A phenylalanine hangs from the very end of the target chain, and in the starting model several residues of a nanobody gather around its ring. The target is a rubrerythrin rubredoxin-like domain-containing protein, and the site also takes in two cysteine-bearing loops, a short strand and one face of a helix. Every structure and outcome described here is computed, and none rests on a binding measurement.

Target sequence: MNYWICSECNYVLEAETPPEVCPSCHGKCLFTNVTCYIPECGGPDHLDQRLVAQRVKESKEGIKQSF

Starting nanobody: QVQLQESGGGLVQAGGSLRLSCAASGRTSSINVMGWYRQAPGKEREFVATIISSGRPYYADSVKGRFTISRDNAKNTVYLQMNSLKPEDTAVYYCAAKVHEEYDGGGLIVYNKIYWGQGTQVTVSS

The predicted pose of the binder on its target:
């Protein structure tokens, strides 16, 4: 099982492989693997919160205006 | 930490149009997705349309070509323009905002949080 984050809306899901369509935004997006592979984030049964936090920060900085 | 206020519902004849509005307040910069869902009596809440922070819209098949979601960034407001309305579109329409909430200065993130509006009734008479 892996953790994935949607490239369009940052929705997080757990699956062996990413879906073609995001169940949150309903768009066809790329999913990035955010599974923890090191002890510092708890190992492979966890997601890496630092990767998710980085994506959220990048999304906010990449948007001209908030909603 | 996000508040949503819907407006614009009402009674309209089949073939008519309505425009729904959803104004967001609070920590709106954290919103990843805003959208519209609807629930008819005796049915489950269903997806209608979403708009992501980049402005890209997505629609349910049942409303494509008839409904348009848009946003006004200056007002933190999302709109649903509903044209060619059918009796089957009769439902309570809910606005939703989807966020990741940060705690402990970003050391803990609660994923996939959803905030809902209270809903606005849309009734389409034949």
């Amino acid at each position: 099982m892996n953790y994935w984050i949607c490239s369009e809306c940052n929705y997080v899901l757990e699956a062996e492989t990413p879906p073609e369509v995001c169940p949150s935004c309903h768009g066809k997006c790329l999913f990035t693997n955010v599974t923890c592979y090191i002890p510092e984030c708890g190992g492979p049964d966890h997601l890496d919160q630092r990767l998710v936090a980085q994506r959220v920060k990048e999304s906010k900085e990449g948007i001209k205006q908030s909603f | 930490q996000v508040q949503l206020q819907e407006s614009g519902g009402g009674l309209v004849q089949a073939g008519g149009s309505l425009r729904l509005s959803c104004a967001a307040s609070g920590r709106t910069s954290s919103i990843n997705v805003m959208g519209w869902y609807r629930q008819a009596p005796g049915k489950e809440r269903e997806f209608v349309a979403t708009i992501i922070s980049s402005g890209r819209p997505y629609y349910a098949d049942s409303v494509k070509g008839r409904f348009t979601i848009s946003r006004d960034n200056a007002k933190n407001t999302v709109y649903l323009q509903m044209n060619s309305l059918k009796p089957e579109d009769t439902a309570v329409y809910y606005c939703a905002a989807k966020v990741h909430e940060e705690y402990d200065g970003g050391g803990l993130i609660v994923y996939n949080k959803i905030y809902w509006g209270q809903g606005t009734q849309v009734t389409v008479s034949s």

Each mutant is compared with the best design so far, called the parent, and its swaps are carried forward only if it does better. Swaps are always in the nanobody, and target residues are marked as such.

The first mutant is N32→M, in CDR1, where the asparagine lies against target C9 and hydrogen-bonds to its backbone. The swap is predicted to be neutral. Methionine gives up the bond but touches target C9 and N10, so the extra packing may offset the loss.

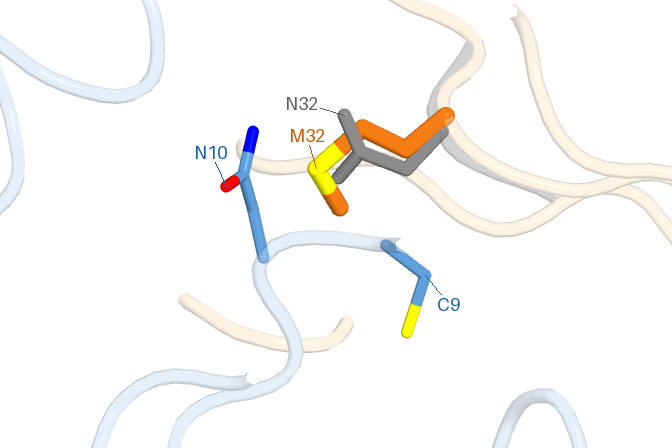
N32→M beside target C9 and N10, with the old side chain gray, the new one orange and target residues blue. Each close-up shows one of several predicted models, with close polar atoms joined by dashes; a bond that most other predictions lack is treated as absent in the text.

Nearby, S30→Q replaces a serine that has no lasting contact with the target. Predicted affinity stays about level. Glutamine finds no steady partner either, which probably explains the indifference.

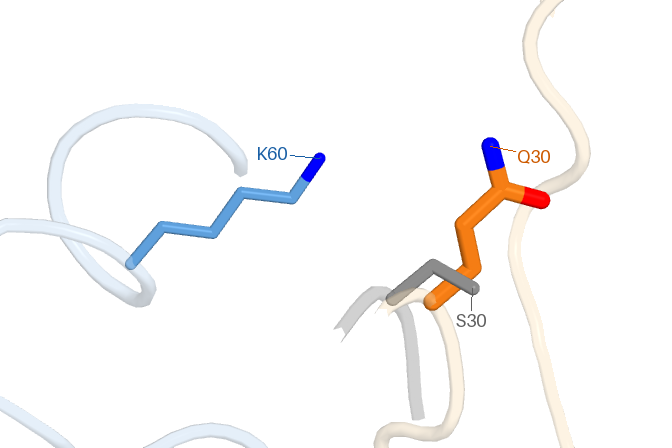
S30→Q, shown with target K60.

The next mutant pairs Y58→W in CDR2 with N112→L in CDR3. Y58 rests on target C25, H26 and G27, while N112 touches target Y11 and hydrogen-bonds to the backbone of target V12. The modelled interface improves, and this mutant becomes the parent. Tryptophan keeps the tyrosine's contacts and extends to target E8, and framework Y37 gains a hydrogen bond to target H26. Leucine still meets target Y11 but loses the backbone bond. The broader ring is a plausible source of the gain, although the pairing leaves that unproven.

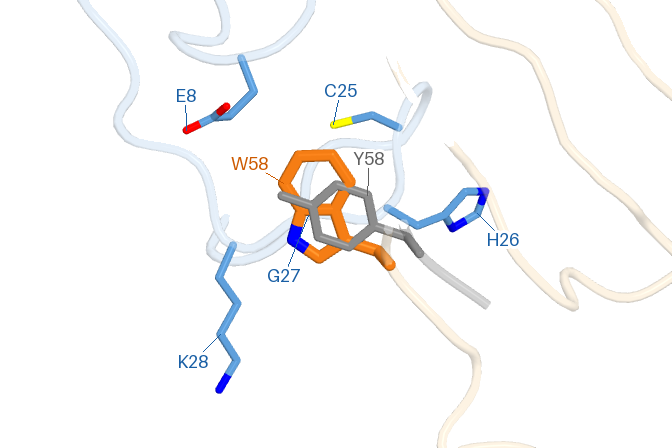
Y58→W with target E8, C25, H26, G27 and K28.

In CDR3, E101→F removes a glutamate that forms a salt bridge with target K60. Predicted affinity rises sharply, and the swap is kept. The phenylalanine contacts N10 and V12 on the target's strand and V52 and V56 on its helix. Covering these valines with a nonpolar ring is probably worth much more than an ion pair that must compete with water.

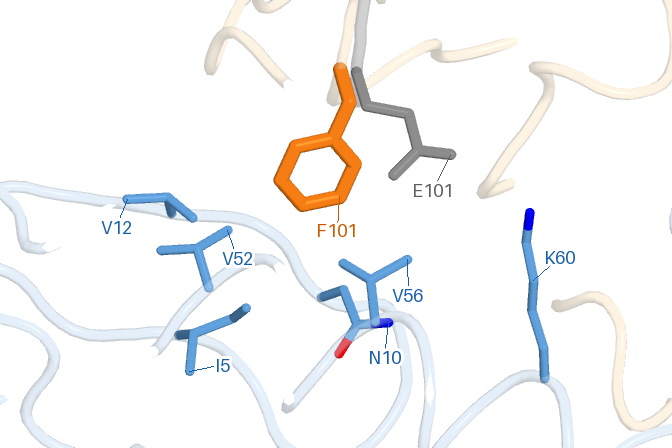
E101→F among target N10, V12, V52, V56 and K60.

W58→L and H100→Y are then made together. W58 covers target E8 and C25 through G27. H100, in CDR3, nestles against target C9, N10 and Y11, with hydrogen bonds to target S24 and the backbones of target C9 and Y11. The pair is predicted to be severely deleterious. No reliable bound arrangement emerges, so there are no new contacts to read. Tyrosine may be too large for the histidine's polar niche, and leucine may cover too little of the loop, but the two effects cannot be separated.

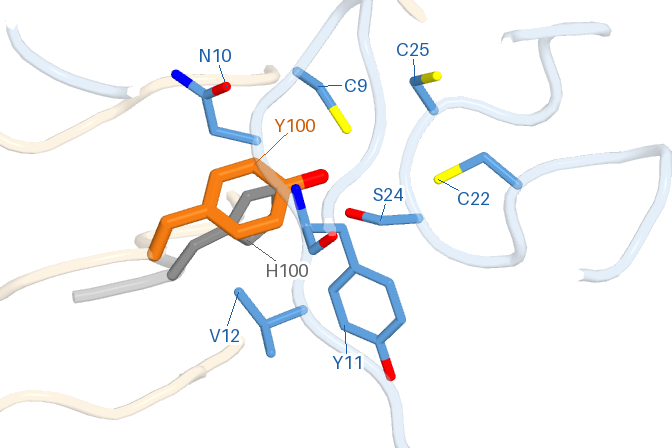
H100→Y, superimposed on the parent's pose, with target C9, N10, Y11 and S24.

Another mutant combines S53→R with W58→H. S53 only grazes target I63, Q65 and F67, whereas W58 lies across target E8 and C25 through G27. The modelled interaction is essentially unchanged. Arginine leans on target F67, histidine holds the loop but lets go of target E8, and the nanobody's I52 picks up target C25. Small gains and losses may cancel.

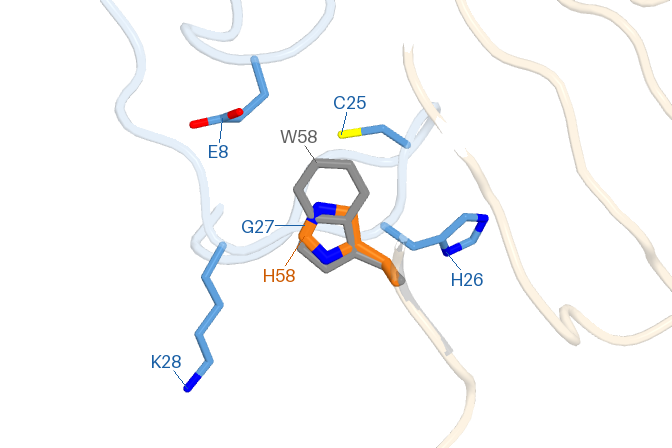
W58→H near target E8, C25, H26 and G27.

L112→N returns the starting residue to a position where leucine touches only target Y11. This is predicted to boost binding, and the mutant takes over as parent. Asparagine keeps that contact and restores the hydrogen bond to the backbone of target V12. An available backbone group on a strand seems better served by an amide than by a hydrocarbon. The result also suggests that W58 drove the earlier paired gain.

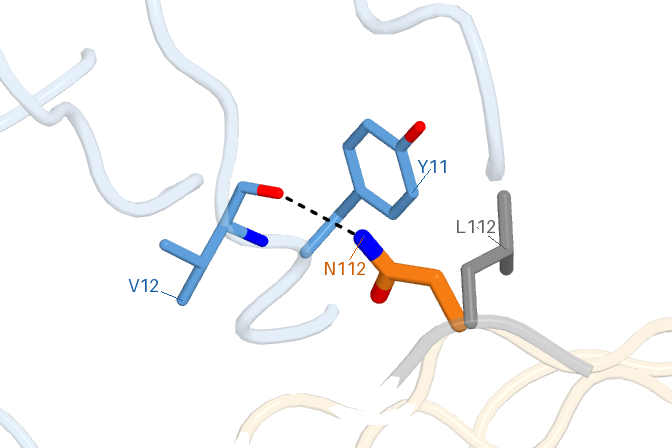
L112→N beside target Y11 and V12.

K98→S and N112→V alter CDR3 at two points. K98 lies against target S24 and hydrogen-bonds to its backbone, and N112 engages target Y11 and V12. Predicted affinity falls steeply, and the nanobody can no longer be placed with confidence. Serine is probably too short to stand in for lysine, and a valine side chain cannot hydrogen-bond, so either swap or both could be responsible.

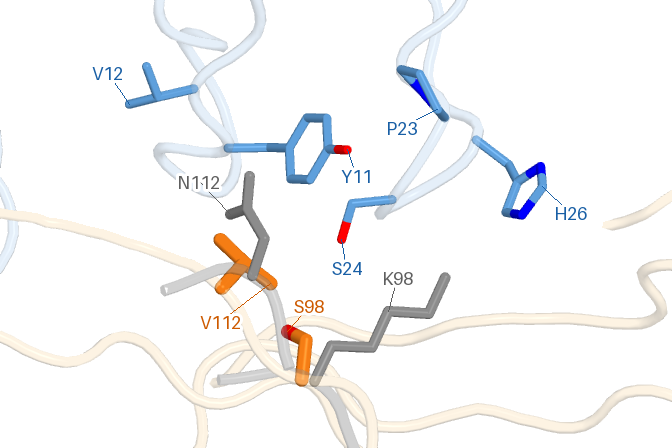
K98→S and N112→V, superimposed on the parent's pose, with target Y11, V12, P23, S24 and H26.

W58→H is now made alone, replacing the ring that spans target E8 and C25 through G27. Its predicted effect is negligible, so tryptophan stays. Histidine touches target H26 and G27 and forms a hydrogen bond to target E8, while the nanobody's R56 loses its salt bridge to that glutamate. The smaller ring appears to trade one set of interactions for another of similar worth.

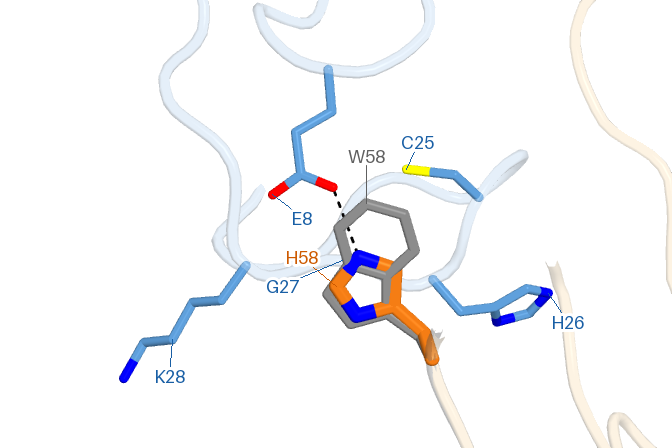
W58→H with target E8 and the loop from C25 to K28.

Also in CDR2, I52→K replaces an isoleucine that rests against target E8. The modelled interaction gets weaker. Lysine reaches target E8, C9 and C25 but forms no salt bridge, and W58 loses its packing against target E8 and C25, though it gains a bond to the backbone of target H26. The likely costs are a partly buried charge and a disturbed neighbor. Placing opposite charges close together does not ensure that they pair.

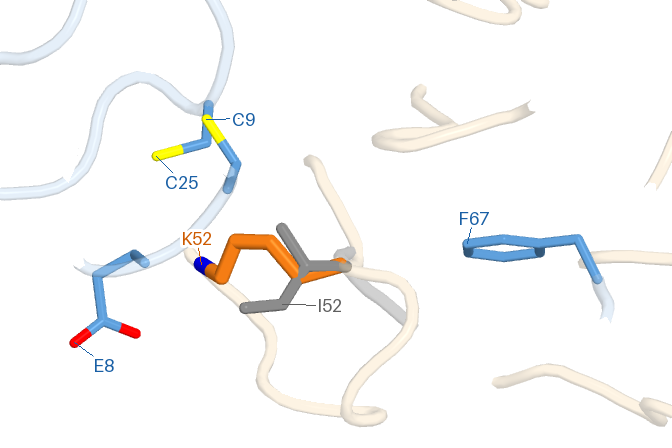
I52→K among target E8, C9, C25 and F67.

K98→V changes only the lysine that touches target S24 and bonds to its backbone. The modelled interface deteriorates greatly. Valine scarcely reaches the serine, which suggests that this position needs both length and a hydrogen-bond donor at the tip.

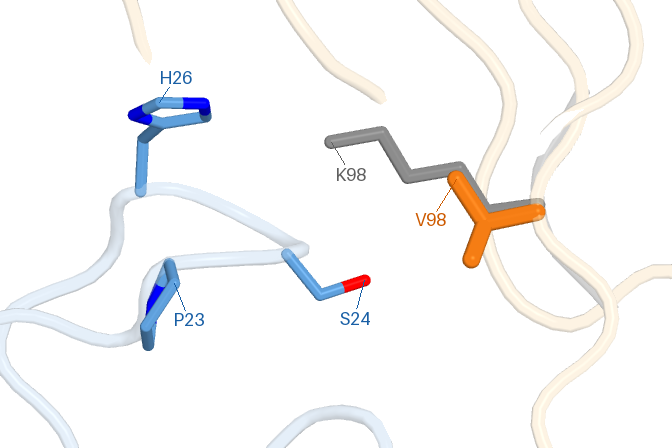
K98→V with target P23, S24 and H26.

Further along CDR3, L108→N replaces a leucine that sits on target V52 and V56 while its own backbone bonds to target Q49. The swap is predicted to diminish binding greatly. Asparagine makes no lasting contact, and F101 slips away from target N10 and V12, although a few contacts form elsewhere. Because the two side chains are similar in size, the probable problem is a polar group facing a nonpolar stretch of helix.

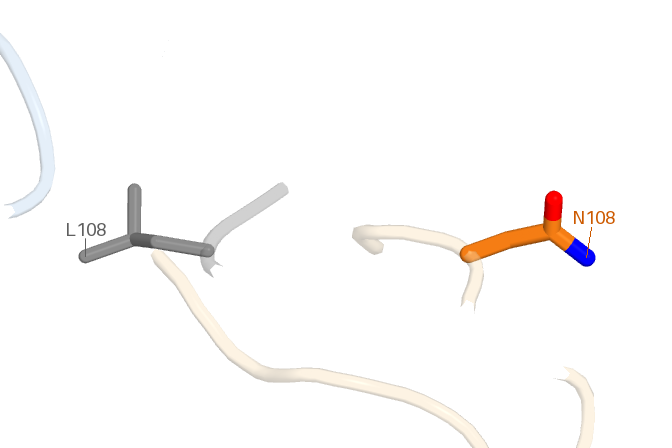
L108→N, with the parent superimposed on the mutant's pose and no target residue near enough to draw.

I52→L exchanges the isoleucine beside target E8 for its isomer. Predicted affinity hardly moves. Leucine makes the same contact, so nonpolar character seems to matter more here than the position of the branch.

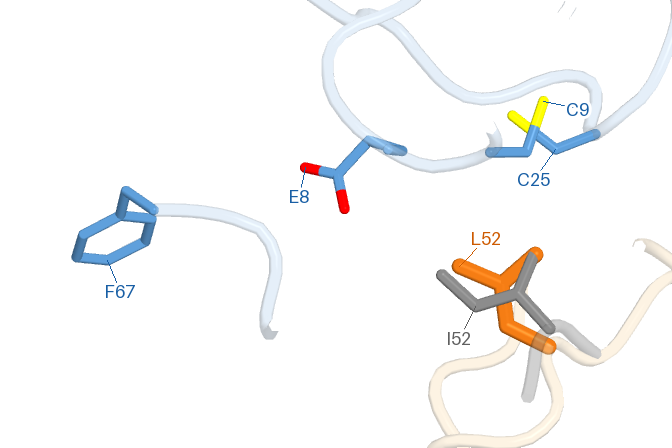
I52→L with target E8, C9, C25 and F67.

H100→S and L108→S together shorten the histidine lodged among target C9, N10, Y11 and S24 and the leucine on the target's helix. The modelled interaction becomes much weaker. S100 keeps the bonds to the backbones of target C9 and Y11, but loses the one to target S24 and rests only on target N10. S108 has no steady partner. Given the result with asparagine, a polar residue at 108 could explain much of the decline, leaving the cost of S100 uncertain.

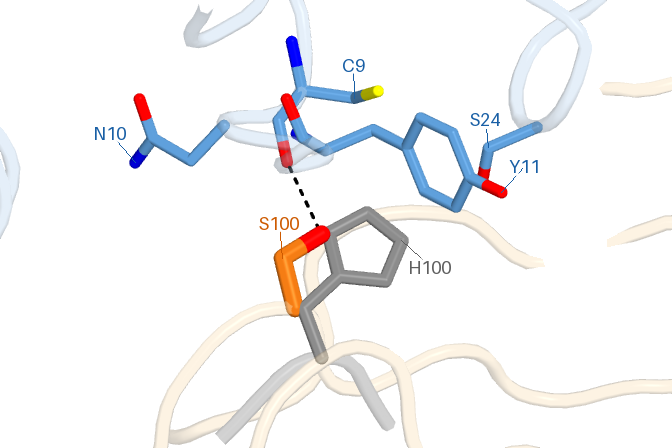
H100→S beside target C9, N10, Y11 and S24.

Back in CDR1, T28→V replaces a threonine that merely brushes target S66 and F67. The modelled interface is neither better nor worse. Valine just skims target F67, and the position is probably too peripheral for so small a change to count.

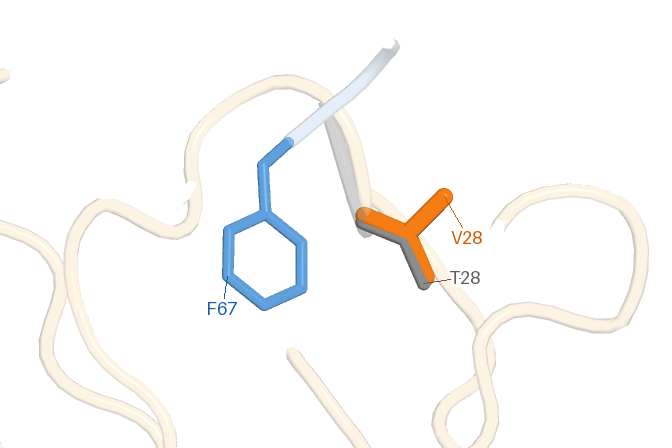
T28→V near target F67.

L108→M puts an unbranched side chain in place of the leucine that contacts target Q49, V52 and V56. The change is predicted to be neutral, and leucine is retained. Methionine lies along target V52, A53 and V56, although the backbone bond to target Q49 disappears. Nonpolar cover of the helix thus seems to be this position's main job.

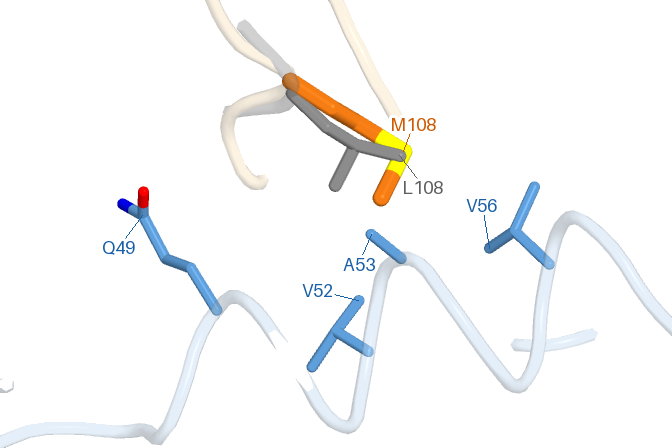
L108→M against target Q49, V52, A53 and V56.

N32→P is combined with L108→F. In this parent N32 has only glancing contact with target C9 and F67, while L108 holds the target's helix. The combination is predicted to be deleterious. Proline makes slight contact with target C9, and phenylalanine covers target V52, A53 and V56 and keeps the backbone bond to target Q49, but the nanobody shifts on the target. These contacts do not explain the loss; a stiffened CDR1 or the bulkier ring might be behind it.

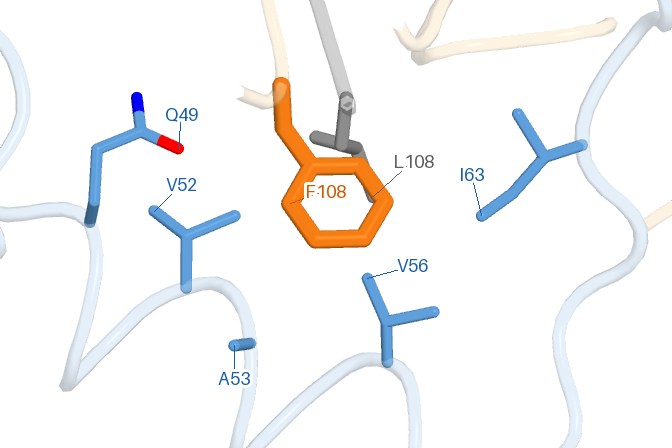
L108→F with target Q49, V52, A53, V56 and I63.

F101→S takes away the ring lying between target N10, V12, V52 and V56. Predicted affinity drops a long way. Serine only just meets target V56, and neighboring H100 loses its bonds to the backbones of target C9 and Y11. The phenylalanine therefore appears both to fill a nonpolar hollow and to steady the residue beside it.

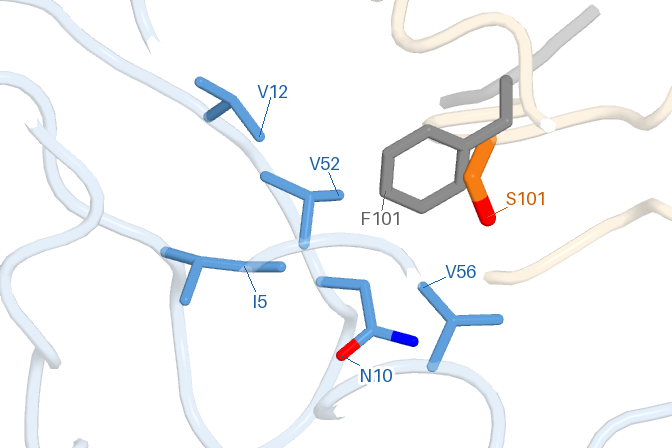
F101→S among target I5, N10, V12, V52 and V56.

T50→W and W58→N both fall in CDR2. T50 touches target C25 and hydrogen-bonds to its backbone, and W58 covers the same loop along with target E8. The modelled interface deteriorates severely, with no dependable pose left to inspect. Tryptophan may crowd the small threonine's place, and asparagine offers little flat surface, but neither swap is tested alone.

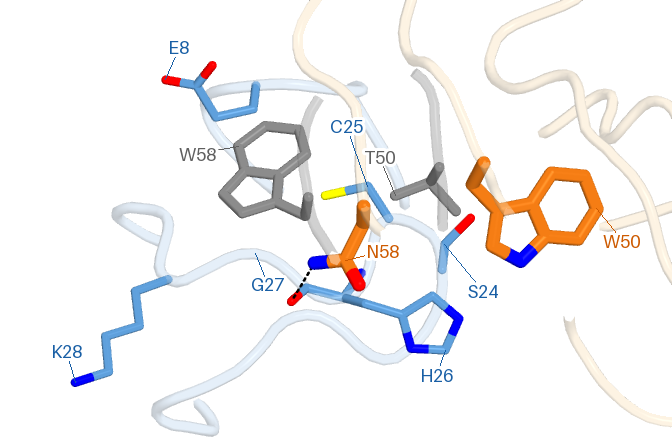
T50→W and W58→N with target E8, S24, C25, H26 and G27.

The best design overall is the parent established by L112→N. It differs from the start by Y58→W and E101→F, and it is predicted to bind far more strongly, in a confidently modelled pose.

Final nanobody: QVQLQESGGGLVQAGGSLRLSCAASGRTSSINVMGWYRQAPGKEREFVATIISSGRPWYADSVKGRFTISRDNAKNTVYLQMNSLKPEDTAVYYCAAKVHFEYDGGGLIVYNKIYWGQGTQVTVSS

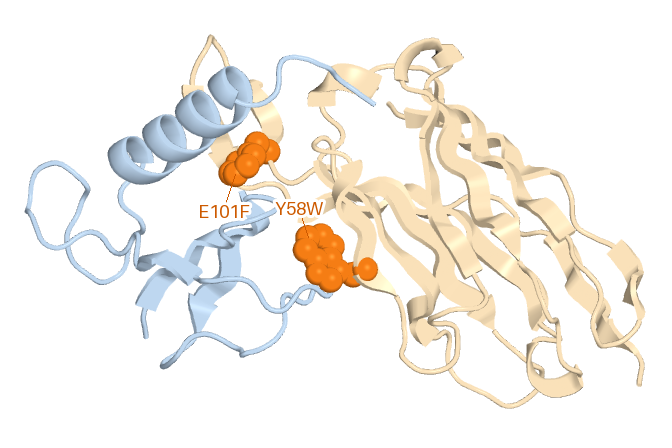
The whole final complex, with the target pale blue, the nanobody pale orange, and W58 and F101 as orange spheres.

The predictions favor a binder that covers this target's valines with nonpolar side chains. That means a large hydrophobic residue at 101, here phenylalanine, between the target's strand and helix, and leucine or methionine at 108 on the helix itself. Around that patch they favor polar side chains that reach the target's backbone: lysine at 98 for target S24 and asparagine at 112 for target V12. H100 and T50 make similar bonds and seem worth keeping, although neither is changed alone. Position 58 suits an aromatic ring over target C25 through G27, with histidine doing about as well as tryptophan, and position 52 suits isoleucine or leucine. Target F67 remains surrounded by nanobody residues, but the swaps tried near it bring no predicted gain. The changes to avoid are glutamate or serine at 101, a small polar residue at 108, a short side chain at 98 and lysine at 52.